Biochemist: A phenylalanine juts from one helix of this site. What are the target and the starting binder?

The target, an ABC transporter from Pseudomonadota, possibly just one domain: MLAVDGVSKSFSGLRAVDGVSFTVTPGEIIGIIGPNGSGKTTLLNTLSGALRPSSGTIRLGGIVLNGMRAHQIARLGLARTFQLVRVMPDLTVAENVAAAQLFSTTNGSGATASELLDLVGLGKLQETPASELTYIDQKRLELARALALQPRLVLLDEWLAGLNPSELETGIALIAKLRDRGLTIIMVEHVMDAIRALCSHCIVMNAGSVIARGAPEAVLSDPKVVAAYLGGDDA

The starting 78-residue minibinder: MSEEEAERLREEIIEALRRIYERYMDEYLELIVETGDPETIEEFEKEFEAMIRRFFRILRRAENASEEELRRILEELQ

The two are predicted to dock like this:
């Protein structure tokens, strides 16, 4: 599905991402974790086309993404929750999804707006202005908009952030549901319960580099990983 | 005949709107990454929402429009 090979990104001599390599298999959820400032956001910006890599190669389904604009990468099926303008507060929930569907590259074979909203748990709120949604329901709408593009791969950039414990359980269940329907997901998260519950494989970043990889339980107990979190953010 | 040409014109209208949308999406990401200025980003988001409302109005006009009116809509988009 996705192959990232030796990808680096430099800003004025600072390597914010330094030789990162990994692959993503169809139907997987890959976690990207690490302390603040470890390069996770720069990596996601590079994968989605918001930033151009300084070196290395990114391939989606064998197609080289290097040099493509963000909209071109989106047309190839790599959607990100922040690639779309945030929810449009004066449009209804249904209108927010319809706008994304209108600009999907697929021809009529995708789910309807109503079906997407039912899938994410907003089926009864279709005519509600998006400004009236609770925080968790705005998150659901963001996800429905990304799904309206009929992506092969979705990048979730701290999508579970700010949720209370009850909402977190709901968000985890929703992501698991999408995986079980065959969606491929990369998620950047600080919520370790979500990483344990959802990810088949994790990549731990620190200071721009990958310092550990493996199953969640193995990487979260790795002394190098623990040390990186203590050094980056006071634990 | 006319029905077939009207459908072709509707598809052209949709493609013109998609090109505008894609340009906005690239510009939005550039603003997020390069400037980070909240006021500039908020203004862009308001303009984007207004653009989407205009797109919905254009599509509603096109749905029941004659071939002649569809050609006028296309001219307005250029």
């Amino acid at each position: 599905m996705l192959a990232v090979d030796g990808v680096s990104k430099s800003f004025s001599g600072l390597r914010a991402v330094d030789g990162v390599s990994f692959t993503v298999t169809p139907g997987e959820i890959i976690g990207i974790i690490g302390p603040n400032g470890s390069g996770k956001t720069t990596l996601l910006n590079t994968l989605s086309g918001a930033l151009r890599p300084s070196s290395g190669t990114i391939r989606l389904g064998g197609i080289v993404l290097n040099g493509m604009r963000a909209h071109q990468i989106a047309r190839l099926g790599l959607a990100r929750t922040f690639q779309l303008v945030r929810v449009m507060p004066d449009l209804t929930v249904a209108e927010n999804v319809a706008a994304a569907q209108l600009f999907s590259t697929t021809n009529g074979s995708g789910a309807t707006a109503s079906e997407l909203l039912d899938l994410v748990g907003l089926g009864k709120l279709q005519e509600t202005p998006a400004s009236e949604l609770t925080y968790i329901d705005q998150k659901r709408l963001e996800l429905a908009r990304a799904l309206a593009l009929q992506p092969r791969l979705v990048l979730l950039d701290e999508w579970l952030a700010g949720l209370n414990p009850s909402e977190l359980e709901t968000g985890i269940a929703l992501i698991a549901k999408l995986r079980d329907r065959g969606l491929t997901i990369i998620m950047v998260e600080h919520v370790m319960d979500a990483i344990r519950a959802l990810c088949s494989h994790c990549i731990v970043m620190n200071a721009g580099s990958v310092i550990a990889r493996g199953a969640p339980e193995a990487v979260l107990s790795d002394p190098k990983v623990v040390a990186a979190y203590l050094g980056g953010d006071d634990a | 005949m006319s029905e077939e040409e009207a459908e072709r014109l509707r598809e052209e209208i949709i493609e013109a709107l998609r090109r505008i949308y894609e340009r906005y999406m690239d510009e939005y990401l550039e603003l997020i990454v390069e400037t980070g200025d909240p006021e500039t980003i908020e203004e862009f988001e308001k303009e984007f929402e207004a653009m989407i409302r205009r797109f919905f109005r254009i599509l509603r006009r096109a749905e029941n429009a004659s071939e002649e009116e569809l050609r006028r809509i296309l001219e307005e988009l250029q």

Structural biologist: That is the target's Phe103, and both binder helices touch it. All structures and outcomes here come from computation, not experiment.

Biochemist: What does the binder's Tyr28→Leu do?

Structural biologist: Tyr28, in the first helix, rests on the target's Leu84 and Val85. Predicted binding is about unchanged. Leucine loses those contacts, so they seem dispensable, and the parent sequence stays.

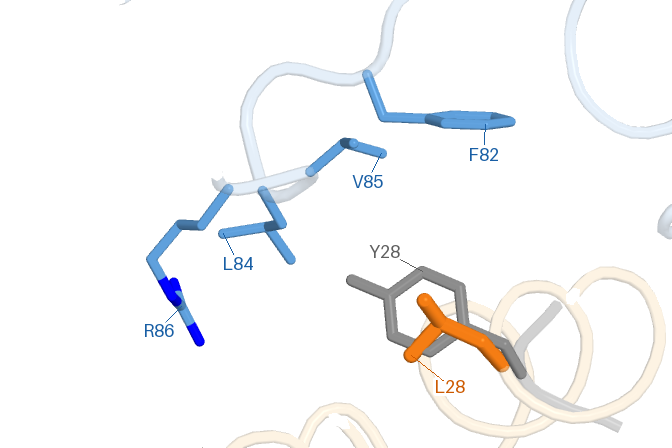
Tyr28→Leu near the target's Leu84 and Val85, with the old side chain gray, the new one orange and target residues blue. These views use one predicted model apiece and draw its polar contacts as dashes; some don't hold up in repeat predictions, and the text doesn't count them.

Biochemist: And Phe48→Leu, in the second helix?

Structural biologist: Phe48 covers the target's Val85 and Met88. This design is a predicted loss. Leucine reaches only Val85, probably being too small to span that hydrophobic patch.

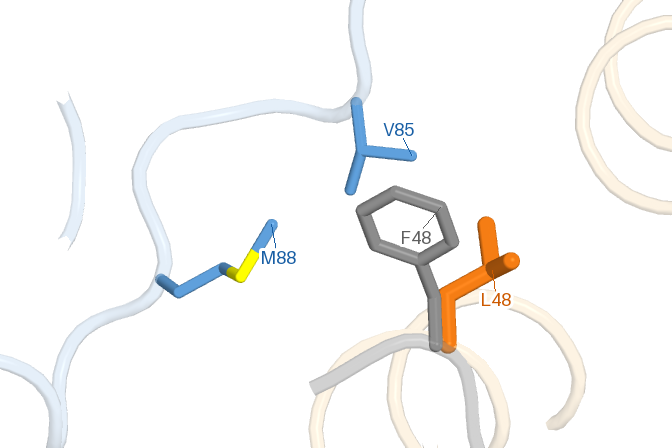
Phe48→Leu with the target's Val85 and Met88.

Biochemist: What about Tyr21→Phe?

Structural biologist: Tyr21, in the first helix, lies against the target's Phe103. The prediction hardly moves. Phenylalanine keeps that contact, suggesting the hydroxyl adds little here.

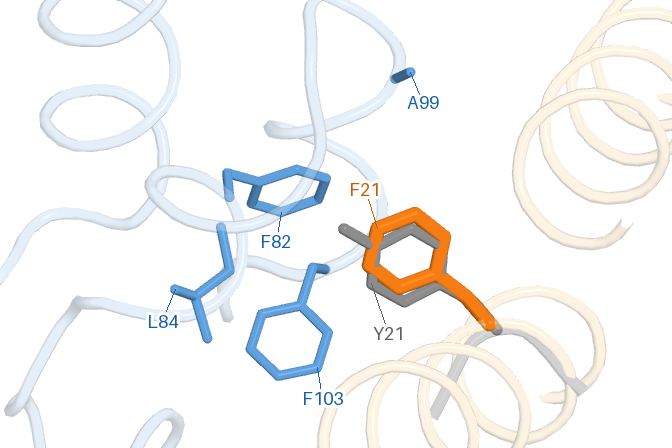
Tyr21→Phe near the target's Leu84 and Phe103.

Biochemist: How does Glu49→Lys fare?

Structural biologist: From the second helix, Glu49 touches Met88 and Asp90 in a target loop and hydrogen-bonds to the backbone of Asp90 and Leu91, despite sharing Asp90's charge. The predicted loss is large. Lysine forms a salt bridge with Asp90 but gives up the packing and backbone bonds, which apparently matter more.

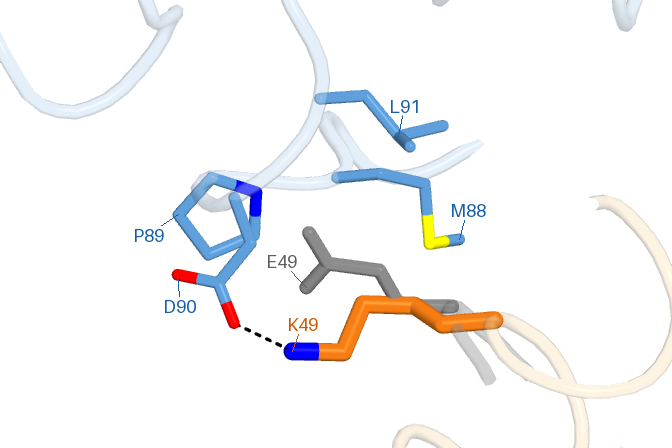
Glu49→Lys beside the target's Met88, Asp90 and Leu91.

Biochemist: Suppose Glu22→Ser, Phe55→Met and Phe56→Tyr come together?

Structural biologist: Glu22, in the first helix, touches the target's His71 and pairs with Arg75. In the second, Phe55 meets Phe103, and Phe56 sits on the target's helical Glu95, Ala98 and Ala99. Together they bring a large predicted loss. Ser22 has only a hydrogen bond to Arg75, Met55 shifts to Leu102, and Tyr56 leaves Ala99. No single substitution can be blamed.

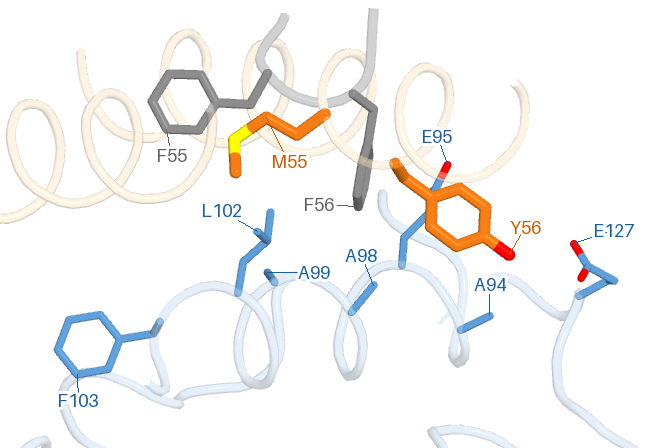
Phe55→Met and Phe56→Tyr near the target's Glu95, Ala98, Ala99, Leu102 and Phe103.

Biochemist: And Phe56→Leu alone?

Structural biologist: Replacing the ring over Glu95, Ala98 and Ala99 gives a predicted loss. Leucine misses Ala99, and the binder's Phe48 slips off Met88. Alanines leave a shallow surface that a broad ring probably covers better.

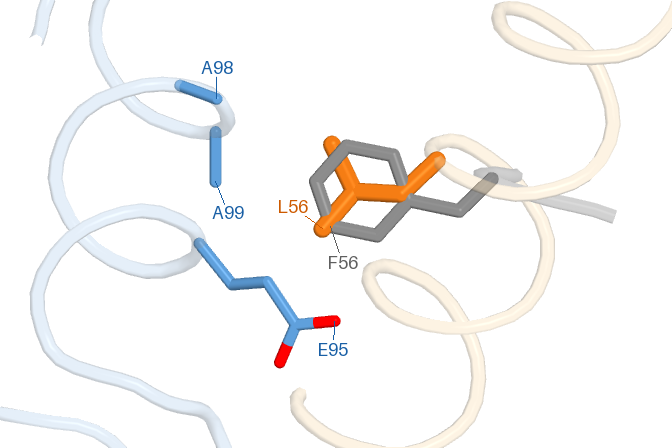
Phe56→Leu with the target's Glu95, Ala98 and Ala99.

Biochemist: What happens with Leu59→Met?

Structural biologist: Leu59, further along the second helix, only grazes the target's Leu102. There is no appreciable predicted change. Methionine settles against Leu102, but perhaps just trades one adequate hydrophobic side chain for another, and it is not kept.

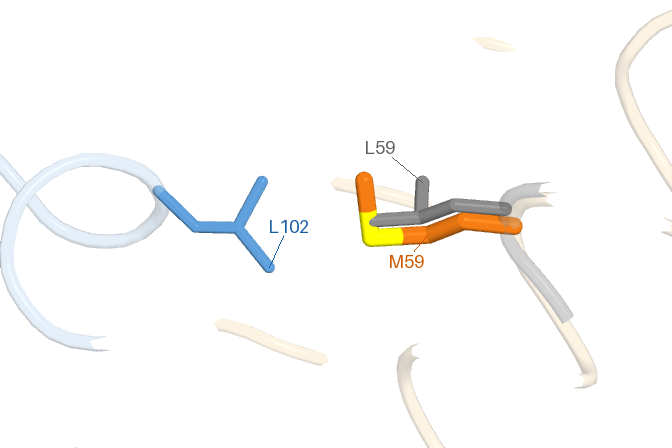
Leu59→Met beside the target's Leu102.

Biochemist: And Leu29→Met?

Structural biologist: Leu29, in the first helix, touches the target's Gln83. Here we get a predicted gain, and this design becomes the parent sequence. Methionine reaches the target's Ala50 and Ala70, while the binder's Asp26 adds a hydrogen bond to Ala70's backbone. The longer, flexible side chain likely fits between those small residues better.

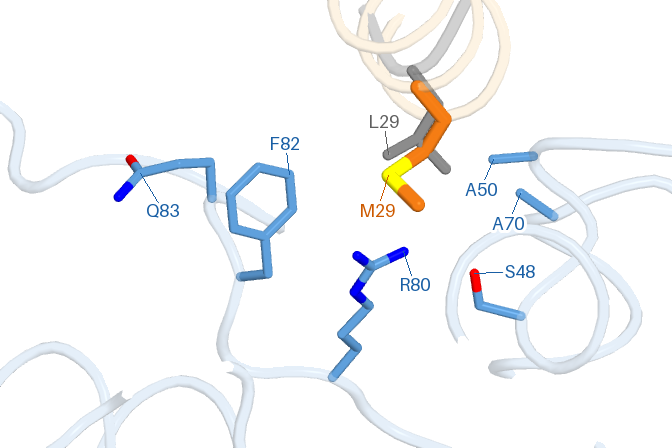
Leu29→Met among the target's Ala50, Ala70 and Gln83.

Biochemist: What does Pro38→Arg change?

Structural biologist: Pro38, early in the second helix, has no lasting contact with the target. Predicted binding stays level. Arginine finds no partner either, and the binder's Arg53 loses a salt bridge to Asp90 at no evident cost. Proline stays.

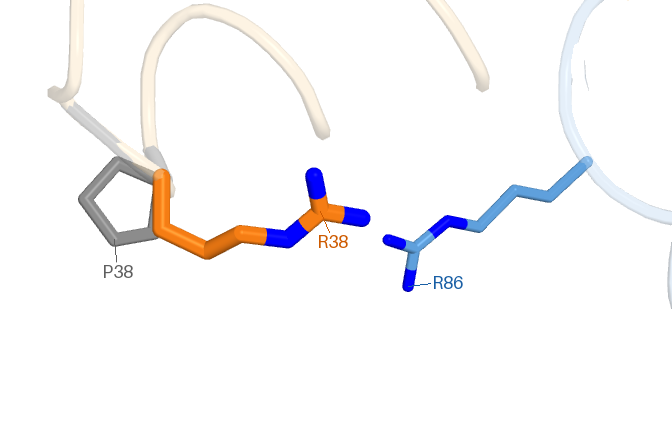
Pro38→Arg with the target's Arg86.

Biochemist: How about Glu22→Asp, Phe56→Tyr and Arg57→Phe?

Structural biologist: Glu22 engages His71 and Arg75, Phe56 covers Glu95 and the alanines, and neighboring Arg57 holds nothing consistently. The combination comes out as a predicted loss. Asp22 and Tyr56 keep their partners and Phe57 reaches the target's Leu91, but Glu49 lets go of Asp90. That may be the cost, though its cause is unclear.

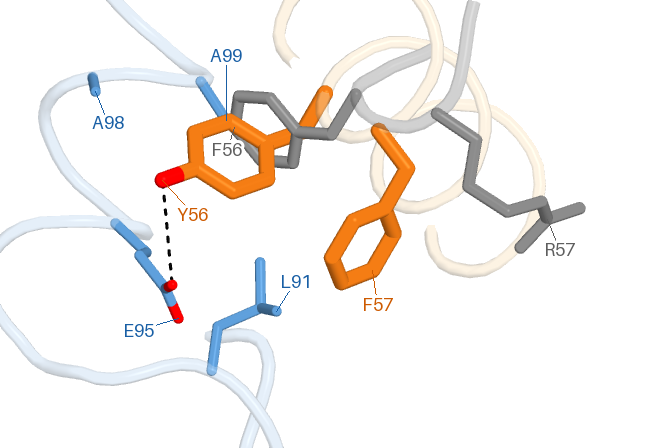
Phe56→Tyr and Arg57→Phe near the target's Leu91, Glu95, Ala98 and Ala99.

Biochemist: And Glu49→Asn?

Structural biologist: Glu49 now lies along Met88, Pro89 and Asp90, bonding to Asp90's backbone. A predicted loss follows. Asparagine removes the charge repulsion but touches only Met88, and is probably too short to reach the backbone.

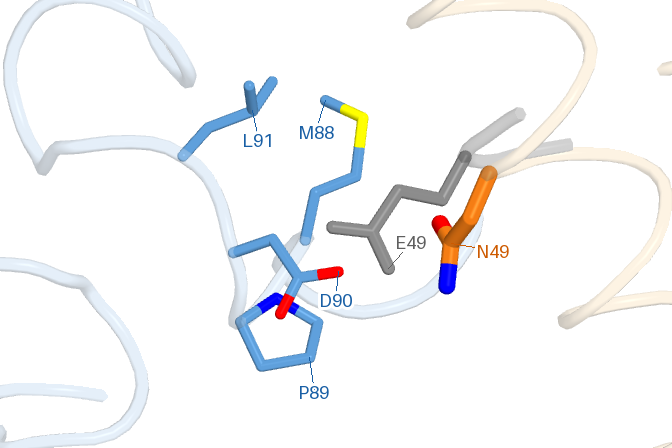
Glu49→Asn beside the target's Met88, Pro89 and Asp90.

Biochemist: What of Leu17→Met, Glu22→Asp and Arg53→Gln?

Structural biologist: Leu17, in the first helix, just brushes Phe103, and Glu22 engages His71 and Arg75. Arg53, in the second, pairs with Asp90 and touches Leu91. The result is a predicted gain, so all three enter the parent sequence. Met17 sits firmly against Phe103, Asp22 keeps both partners, and Gln53 retains Leu91 without the salt bridge. Better coverage of Phe103 is a plausible reason, but no substitution is isolated.

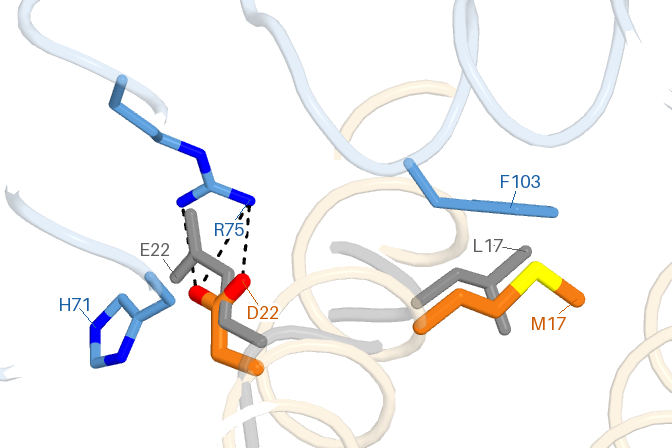
Leu17→Met and Glu22→Asp with the target's His71, Arg75 and Phe103.

Biochemist: And Glu15→Ile with Phe48→Met and Phe56→Leu?

Structural biologist: Glu15, in the first helix, skims the target's Thr106, while Phe48 covers Val85 and Met88, and Phe56 covers Glu95 and the alanines. This design suffers a large predicted loss. Ile15 and Met48 make no stable contact, and Leu56 shifts to Leu91. Removing both rings probably hurts, consistent with the earlier single substitutions.

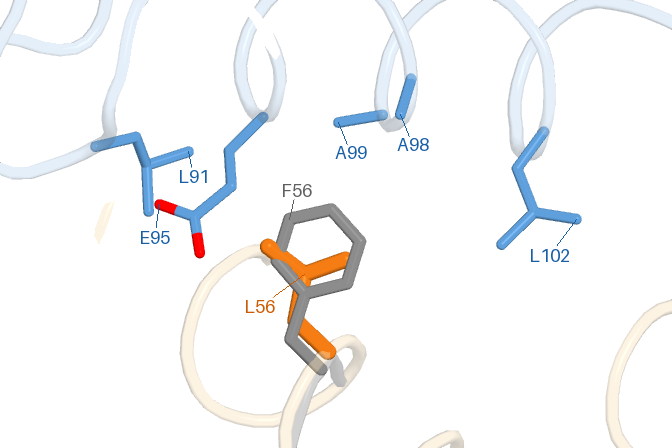
Phe56→Leu near the target's Leu91, Glu95, Ala98 and Ala99.

Biochemist: What does Phe56→Tyr do by itself?

Structural biologist: The original ring lies across Glu95, Ala98 and Ala99, and adding a hydroxyl yields a predicted loss. Tyrosine hydrogen-bonds to the backbone of Glu95 and Ala99 but leaves Ala98. Those bonds may not repay the cost of burying a polar group.

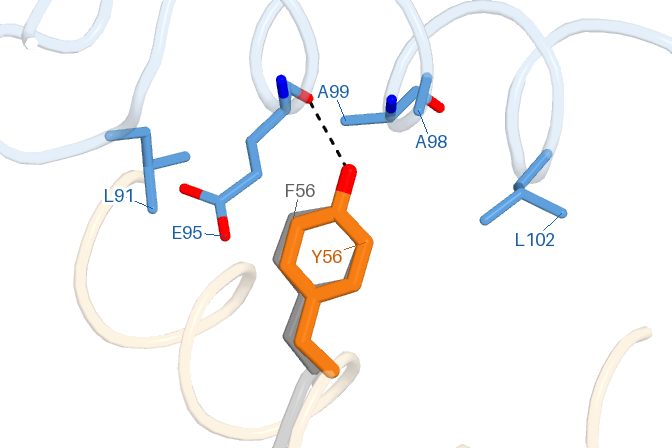
Phe56→Tyr with the target's Glu95, Ala98 and Ala99.

Biochemist: And Pro38→Arg in this parent sequence?

Structural biologist: Pro38 still sits clear of the target, and the prediction is again essentially flat. Arginine apparently has nothing within reach, so it is not kept.

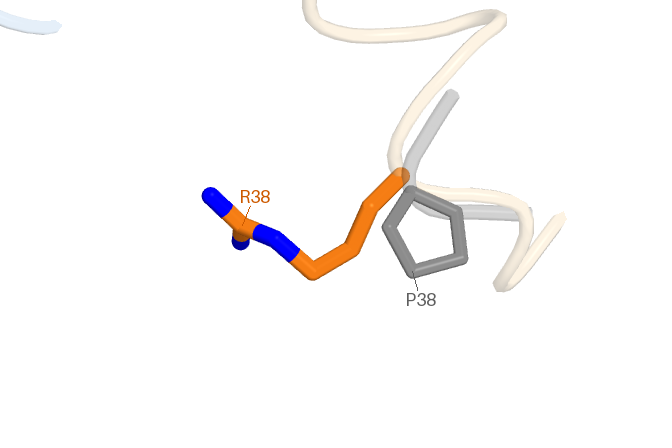
Pro38→Arg, with no target residue close enough to draw.

Biochemist: What about Arg18→Thr, Glu49→Asp and Leu59→Gln?

Structural biologist: Arg18, in the first helix, hydrogen-bonds to the backbone of the target's Leu102 and Thr105 and touches Phe103 and Thr106. Glu49 grips the loop from Met88 to Leu91, and Leu59 now meets Phe103. A large predicted loss results. Thr18 only grazes Arg75 and Phe103, Asp49 keeps just Met88, and Gln59 moves to Leu102. The shorter side chains at 18 and 49 forfeit their backbone bonds, a likely cause, though the effects cannot be separated.

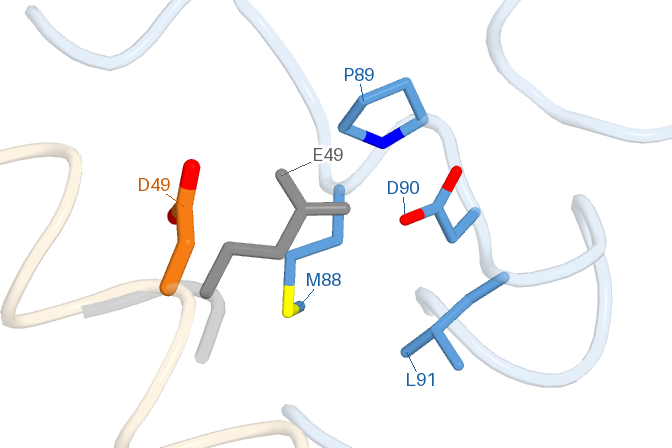
Glu49→Asp beside the target's Met88, Pro89, Asp90 and Leu91.

Biochemist: And Glu49→Asn on its own here?

Structural biologist: Glu49 runs along that loop, bonding to the backbone of Asp90 and Leu91. Once more there is a predicted loss. Asparagine retains only Met88, and the binder's Phe56 loses Ala98. The loop seems to need both glutamate's length and its ability to accept hydrogen bonds.

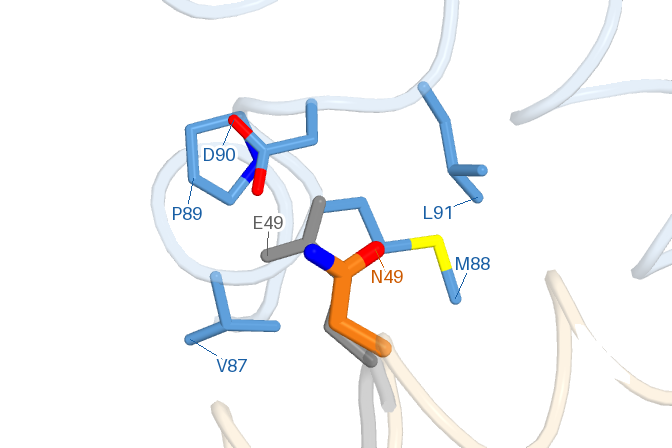
Glu49→Asn with the target's Met88, Pro89, Asp90 and Leu91.

Biochemist: How does Leu59→Ser fare?

Structural biologist: Leu59 leans on Phe103, and replacing it produces a predicted loss. Serine makes no lasting contact. Since methionine was tolerated, the position probably needs hydrophobic bulk.

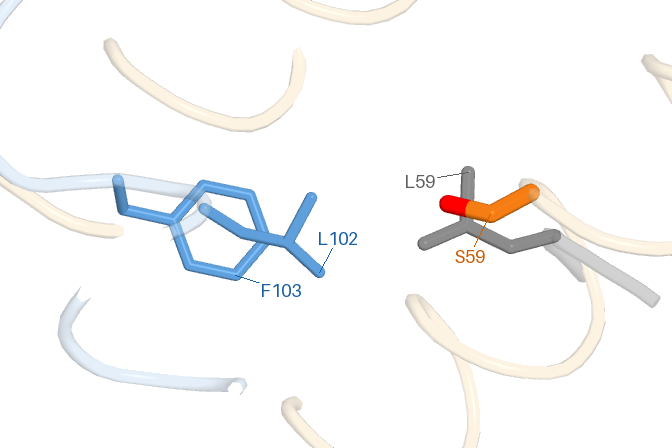
Leu59→Ser near the target's Leu102 and Phe103.

Biochemist: Which design is best overall?

Structural biologist: The one carrying Leu17→Met, Glu22→Asp, Leu29→Met and Arg53→Gln, a predicted gain over the start with a confidently modelled interface.

Its sequence is: MSEEEAERLREEIIEAMRRIYDRYMDEYMELIVETGDPETIEEFEKEFEAMIQRFFRILRRAENASEEELRRILEELQ

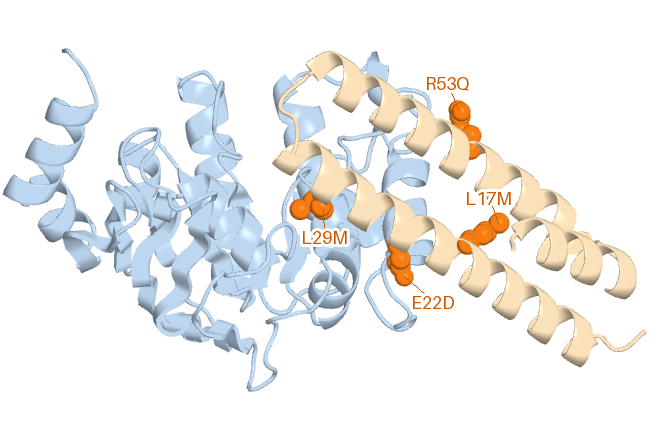
The final complex, with the target pale blue, the binder pale orange and side chains that differ from the start as orange spheres.

Biochemist: So what does this target want from a binder?

Structural biologist: The predictions favor surrounding the target's Phe103 with hydrophobic side chains, here the binder's Met17, Tyr21, Ile52, Phe55 and Leu59. They favor phenylalanine at binder position 48 over Val85 and Met88, phenylalanine at 56 over Ala98 and Ala99, methionine at 29 by Ala50 and Ala70, and glutamate at 49 for the loop backbone. The binder's Arg18 also bonds to target backbone, and its acids at 22 and 26 pair with Arg75 and Arg69, though none is changed alone. Positions 28 and 38 look tolerant.

The predictions argue against shrinking either ring at 48 or 56, adding a hydroxyl at 56, putting a small polar residue at 59, or replacing Glu49 merely because it lies near another acid.